# A minibinder against a MaoC-like domain protein

## The starting design and how it sat

The target was a MaoC-like domain-containing protein from a Clostridiaceae bacterium, and the binder was a helical miniprotein of 79 residues.

Target sequence: MYFEEYKIGTQYQVPTVQLTEQEIIDFAKKFDPRPLHIDHAEAAKSRFGGIIASGFHTISACWGEWVKMKIDAEHLVAGMRIDSAEWLKPVYPLDRLDGVVTIADKKILSKNKYGAVSFYLEVKNQNDDIALKITGTAMFKCQP

Starting design: SRILTLDEIEDAEDRLAEIAGFSEEDTAELKAQREALGSRDADEVADLLSDFLEGFVKEQGYVSEEVAERAFDLIDSLV

Every structure and every effect on binding described here came from computation, not experiment.

The binder lay against a largely strand-built surface, using helix 3, helix 4 and the loop between them. On helix 3, Asp47 formed a salt bridge with target Lys113. Binder Glu54 packed against target Tyr114 and Lys141, hydrogen bonding to the first and forming a salt bridge with the second. Binder Val57 and Lys58 rested on target Val77, with Lys58 near the like charge of target Lys141.

In the loop, Gly61 and Val63 made backbone hydrogen bonds with the backbone of target Gly79. On helix 4, Glu65 lay on target Met80 and paired with target Arg81 and Lys107, the latter also a partner of binder Glu69. Binder Phe72 covered target Leu109, Ser110, Tyr114 and Met139.

Each variant was made by substituting binder residues in the best design so far, and was compared with that design.

## Helices 3 and 4

Ser50Lys, Glu54Leu, Ser64His and Glu65Ile together gave a far worse predicted binder. No reliable pose emerged, so the new contacts were unknown. The serines had only grazed the target, but the glutamates had paired with target Lys141, Arg81 and Lys107. Hydrophobic replacements cannot balance those charges, a plausible cause of the loss, though no substitution was isolated.

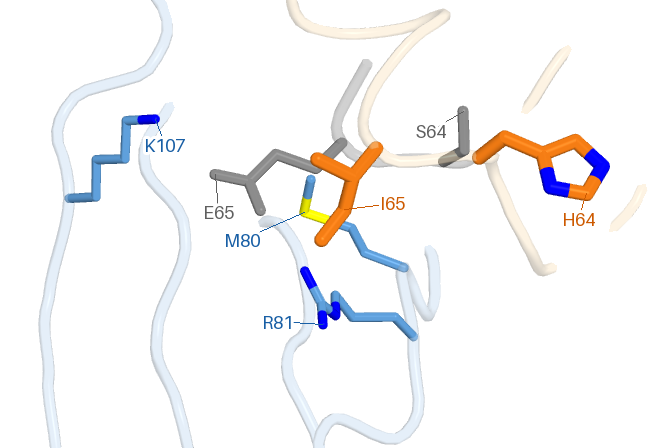
Glu65Ile and Ser64His near target Met80, Arg81 and Lys107, with old side chains in gray, new ones in orange and target residues in blue. Each close-up shows one of several predicted models, with close polar atoms joined by dashes; only those that persist from model to model count as bonds in the text.

Glu54Val, Val57Tyr, Tyr62His and Glu69Trp, placed in the starting design, seemed unfavorable to predicted binding. This variant also could not be placed with confidence. It removed the carboxylates facing target Lys141 and Lys107 and put a larger ring where a valine had met target Val77. Lost charge pairing or crowding could each have contributed.

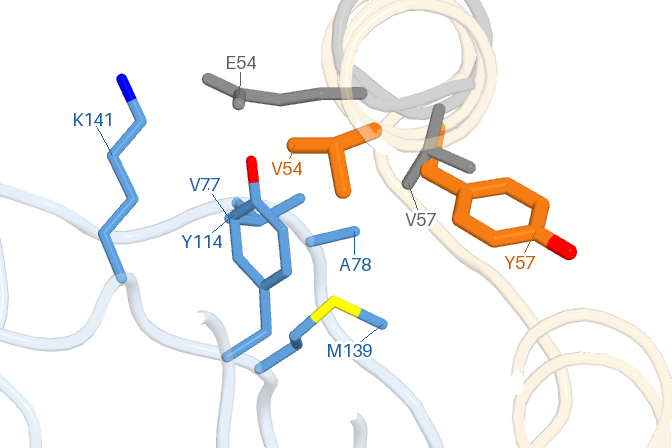
Glu54Val and Val57Tyr with target Val77, Ala78, Tyr114, Met139 and Lys141.

Incorporating Lys58Arg was predicted to leave affinity about the same. The arginine still rested on target Val77 and added a hydrogen bond to the backbone of target Leu76, but it kept a positive charge near target Lys141. The extra bond brought no evident gain, and the starting design was retained.

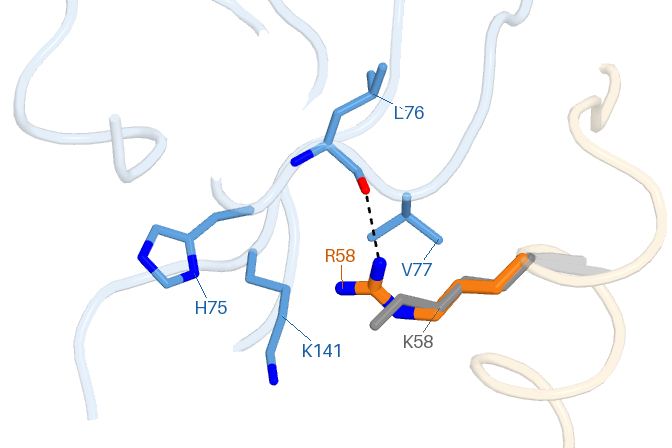
Lys58Arg with target His75, Leu76, Val77 and Lys141.

## The connecting loop

Val63Ile made the binder hold the target no differently in the prediction. Isoleucine kept the backbone hydrogen bond to target Gly79, although binder Gly61 lost its own. The loop apparently accommodated a slightly larger aliphatic side chain without profiting from it.

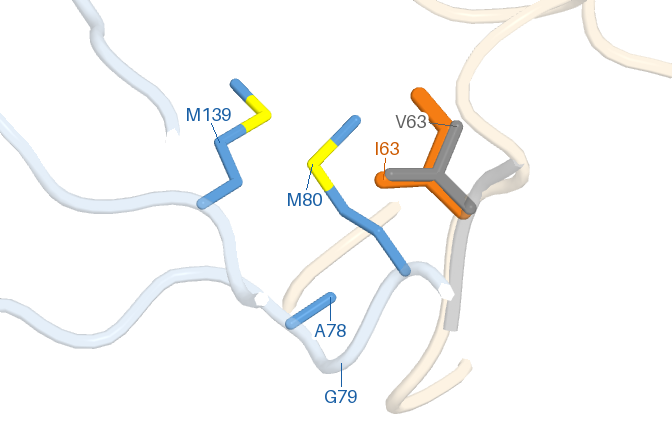
Val63Ile with target Ala78, Gly79, Met80 and Met139.

Val63Tyr produced a worse binder in the model, and its position on the target was uncertain. Since valine and isoleucine had both served here, the phenol ring may have been too bulky for the loop to lie against target Gly79.

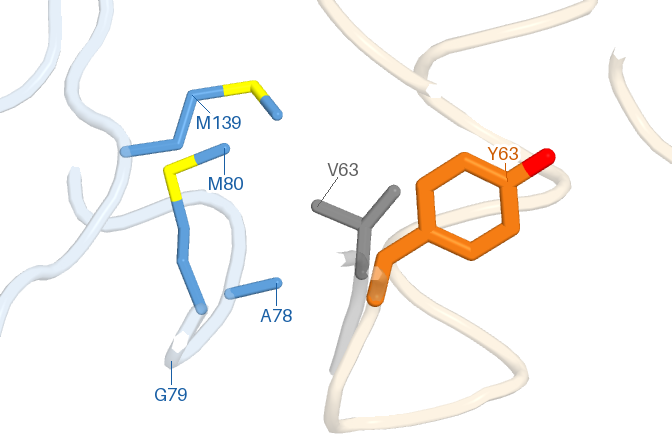
Val63Tyr with target Ala78, Gly79, Met80 and Met139.

Tyr62Gln appeared inconsequential for computed binding. Both side chains only brushed target Ala78 and Gly79, which suggested that the ring had contributed little. The starting design remained the best so far.

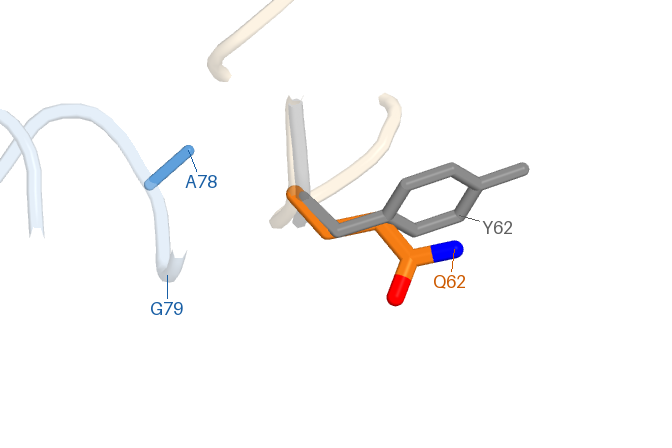
Tyr62Gln beside target Ala78 and Gly79.

## Helix 2 and the early turns of helix 3

Introducing Glu29Arg was not expected to alter affinity appreciably. Neither residue made lasting contact with the target from this helix 2 position, which probably explained why a charge reversal mattered so little.

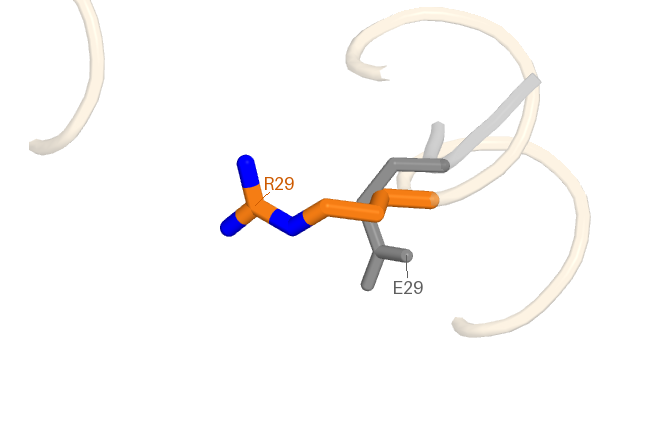
Glu29Arg, with no target residue near enough to be drawn.

Ser50Phe made the binder engage the target better, as modelled. Serine had scarcely reached target Lys113 and Tyr114, whereas phenylalanine packed against both. A lysine's hydrocarbon stem and a tyrosine's ring offer nonpolar surface, and covering it was the likely benefit. This variant became the best design so far.

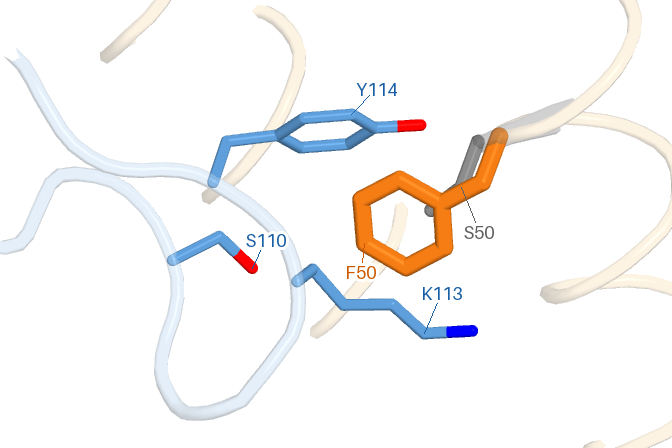
Ser50Phe with target Ser110, Lys113 and Tyr114.

## The face toward the target's basic residues and Tyr114

Glu54Met, Gly61Leu, Glu65Ala and Phe72Leu yielded a much poorer predicted binder, with no dependable pose. The set removed salt bridges from both helices, added a side chain to the loop glycine beside target Gly79, and shrank the residue covering target Leu109 and Met139. The damage could not be divided among them.

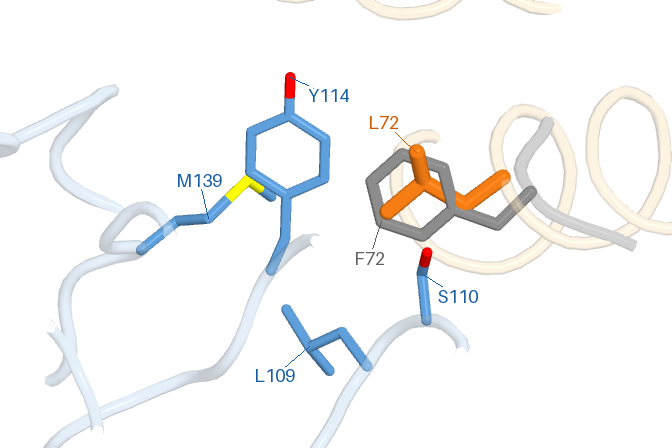
Phe72Leu with target Leu109, Ser110, Tyr114 and Met139.

Glu69Pro, placed in the Phe50 design, looked highly unfavorable to predicted binding. The complex could not be modelled confidently. Proline cannot form the salt bridge that glutamate had made with target Lys107, and it lacks the backbone NH that a helix needs, so it may also have distorted helix 4.

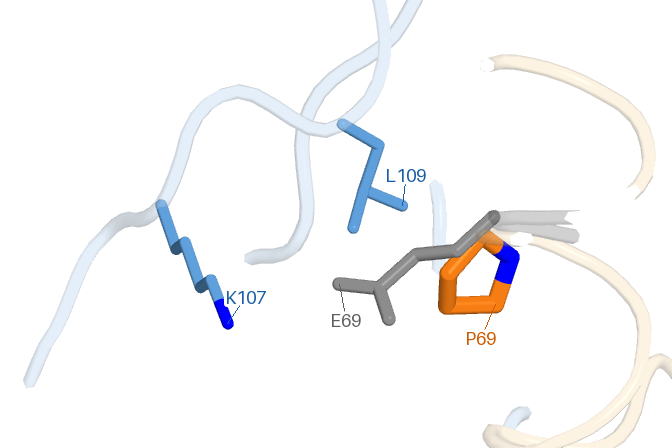
Glu69Pro with target Lys107 and Leu109.

Incorporating Asp47Ala, Phe50Gly, Gly61Lys and Glu69Gln was predicted to reduce affinity sharply. No trustworthy arrangement of the chains was found. The variant gave up charge pairs with target Lys113 and Lys107, removed the ring lying on target Tyr114, and brought another positive charge to an already basic site. Any of these could have mattered.

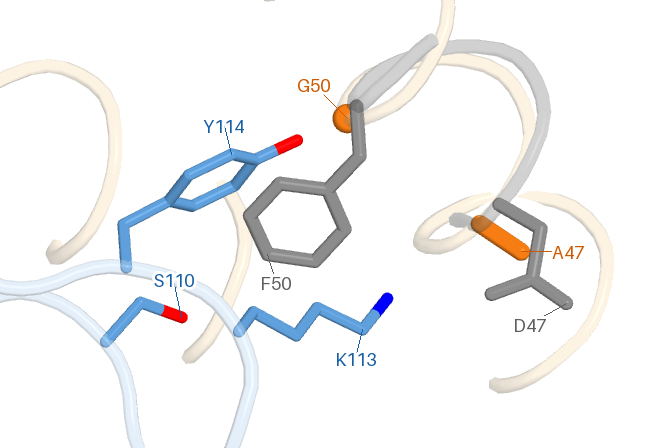
Phe50Gly and Asp47Ala with target Ser110, Lys113 and Tyr114.

Glu54Arg made the binder far weaker in the prediction and left its pose unresolved. Glutamate had hydrogen bonded to target Tyr114 and paired with target Lys141, whereas arginine would meet that lysine with a like charge. This single substitution, along with the earlier combinations that replaced Glu54, pointed to a need for an acid here.

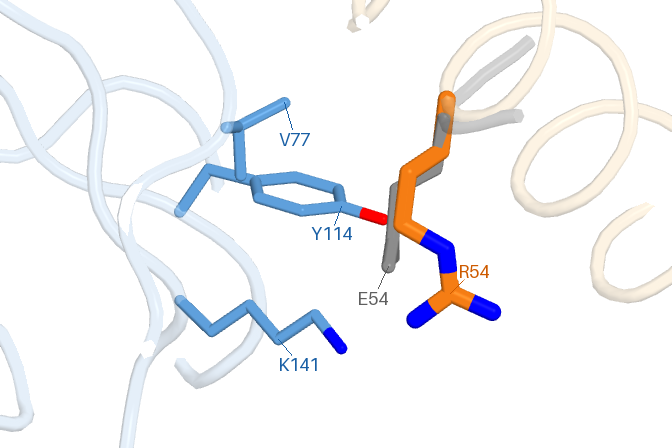
Glu54Arg with target Val77, Tyr114 and Lys141.

Phe50Met brought essentially no change in computed binding. Methionine packed against target Lys113 and Tyr114, as phenylalanine had. The position therefore seemed to need nonpolar reach more than aromatic character. Phe50 stayed in the design.

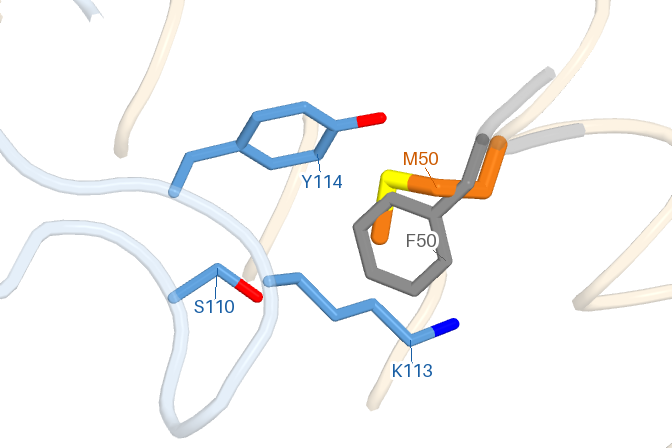
Phe50Met with target Ser110, Lys113 and Tyr114.

Asp14Asn, Phe50Leu, Leu53Val and Lys58Arg together appeared to work against binding in the model. Binder positions 14 and 53 had no persistent target contact before or after, and Arg58 again bonded to the backbone of target Leu76. Leu50 touched target Lys113 but no longer packed on target Tyr114. That loss was a reasonable suspect, although effects within the binder's fold could not be excluded.

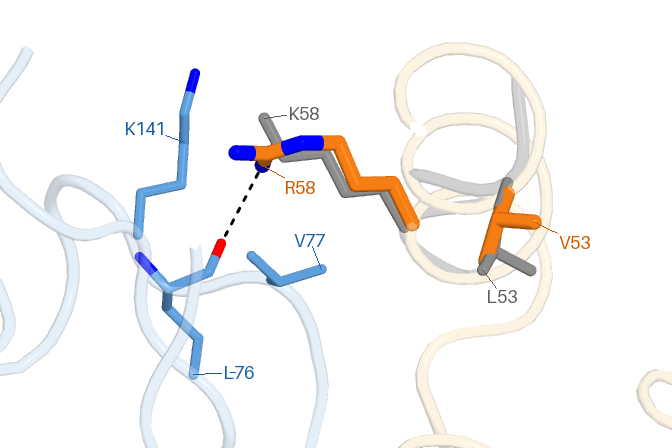
Lys58Arg and Leu53Val with target Leu76, Val77 and Lys141.

## Around target Ser110, Lys107 and Val77

Introducing Asp76Asn on helix 4 was predicted to leave affinity much as it was. Both residues merely skimmed target Ser110, so the charge on this short side chain seemed unimportant. The substitution was not kept.

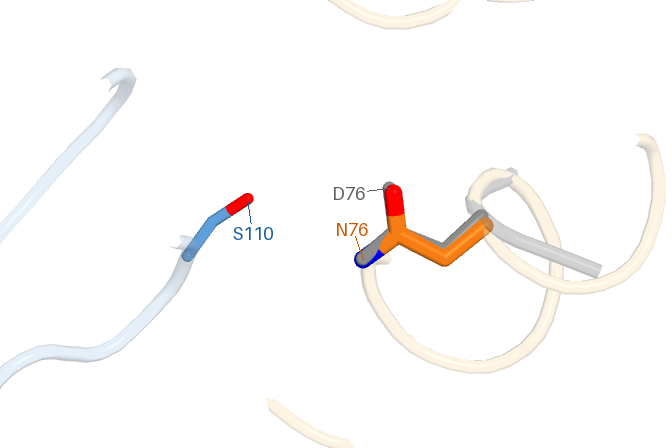
Asp76Asn beside target Ser110.

Glu69Asn made the binder less effective at holding the target, according to the model. The salt bridge to target Lys107 disappeared, and the shorter, neutral asparagine only grazed target Leu109. Together with the proline result, this suggested that the charge pair itself was useful, with proline's larger penalty perhaps reflecting added helix strain.

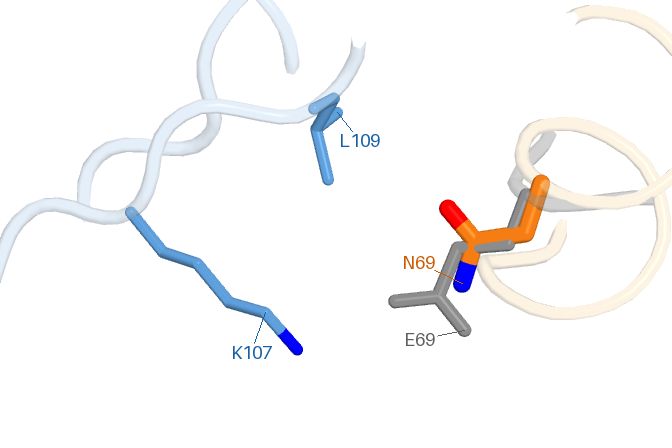
Glu69Asn with target Lys107 and Leu109.

Val57Leu gave a better predicted binder. Leucine packed on target Val77 just as valine had, so the contacts alone did not explain the gain. Its longer reach may have improved the fit, and leucine also favors helices more than valine does. It joined Phe50 in the best design so far.

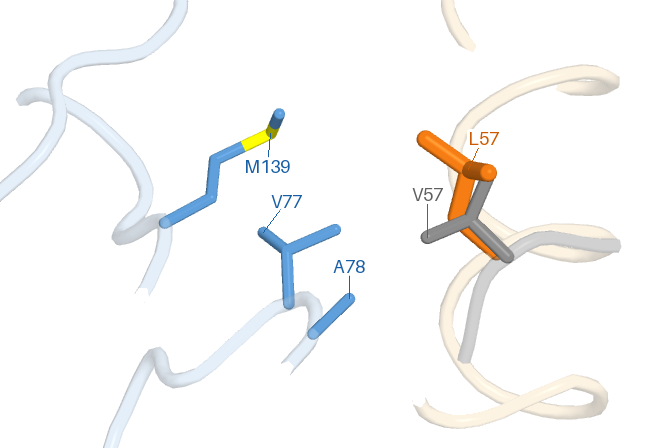
Val57Leu with target Val77, Ala78 and Met139.

Ile9Val, Phe56His, Lys58Arg and Asp76Glu, placed in that design, seemed favorable to predicted binding. Binder positions 9 and 56 stayed out of regular contact with the target. Arg58 bonded to the backbone of target Leu76 but no longer packed on target Val77. Glu76, one methylene longer than aspartate, reached target Ser110 to form a hydrogen bond. That bond was a plausible contributor, particularly as Lys58Arg alone had made little difference earlier, but no substitution could be credited individually. All four were carried forward.

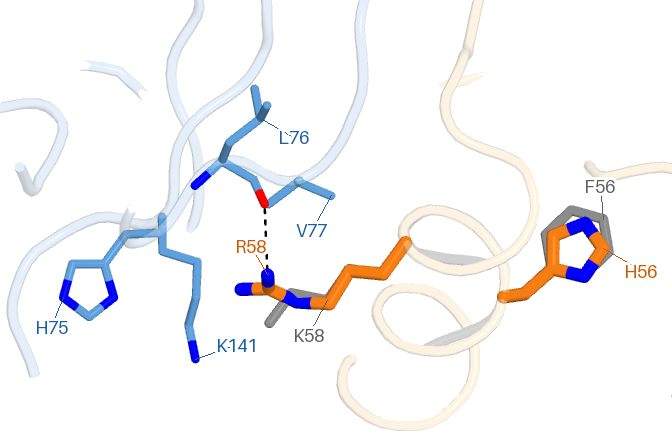
Lys58Arg and Phe56His with target His75, Leu76, Val77 and Lys141.

## The resulting complex

The best design overall carried Ile9Val, Ser50Phe, Phe56His, Val57Leu, Lys58Arg and Asp76Glu. It was predicted to bind far better than the starting design, with a confidently modelled interface that kept the original salt bridges and loop hydrogen bonds.

Final design: SRILTLDEVEDAEDRLAEIAGFSEEDTAELKAQREALGSRDADEVADLLFDFLEGHLREQGYVSEEVAERAFDLIESLV

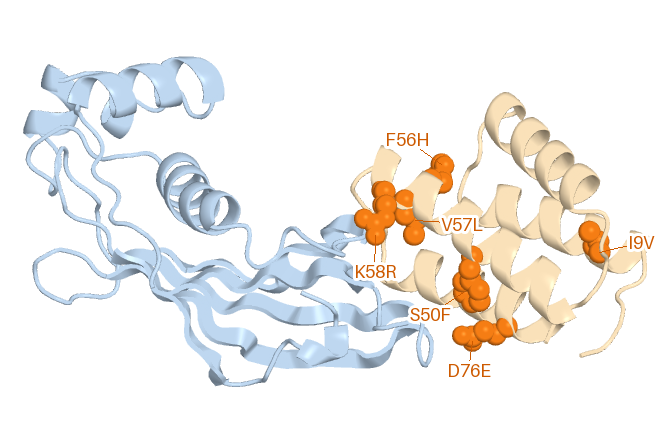
The whole final complex, with the target in pale blue, the binder in pale orange and the side chains that differ from the start as orange spheres.

## What this target wants from a binder

The predictions favored acidic side chains opposite the target's basic residues. The clearest cases were binder Glu54, facing target Lys141 and Tyr114, and binder Glu69, facing target Lys107. Binder Asp47 and Glu65 completed the pattern at target Lys113, Arg81 and Lys107, though they were changed only in combinations.

Among those charges, the predictions favored nonpolar packing: phenylalanine or methionine at binder position 50 over target Lys113 and Tyr114, and leucine at 57 against target Val77. Binder Phe72 remained over target Leu109 and Met139, but was never tested alone. The loop lay against the backbone of target Gly79 with glycine at 61, and accepted valine or isoleucine at 63. Binder Arg58 and Glu76 added peripheral hydrogen bonds whose separate value remained uncertain.

The predictions argued against a positive charge at binder position 54, asparagine or proline at 69, tyrosine at 63, and combinations that stripped several acidic residues from the interface.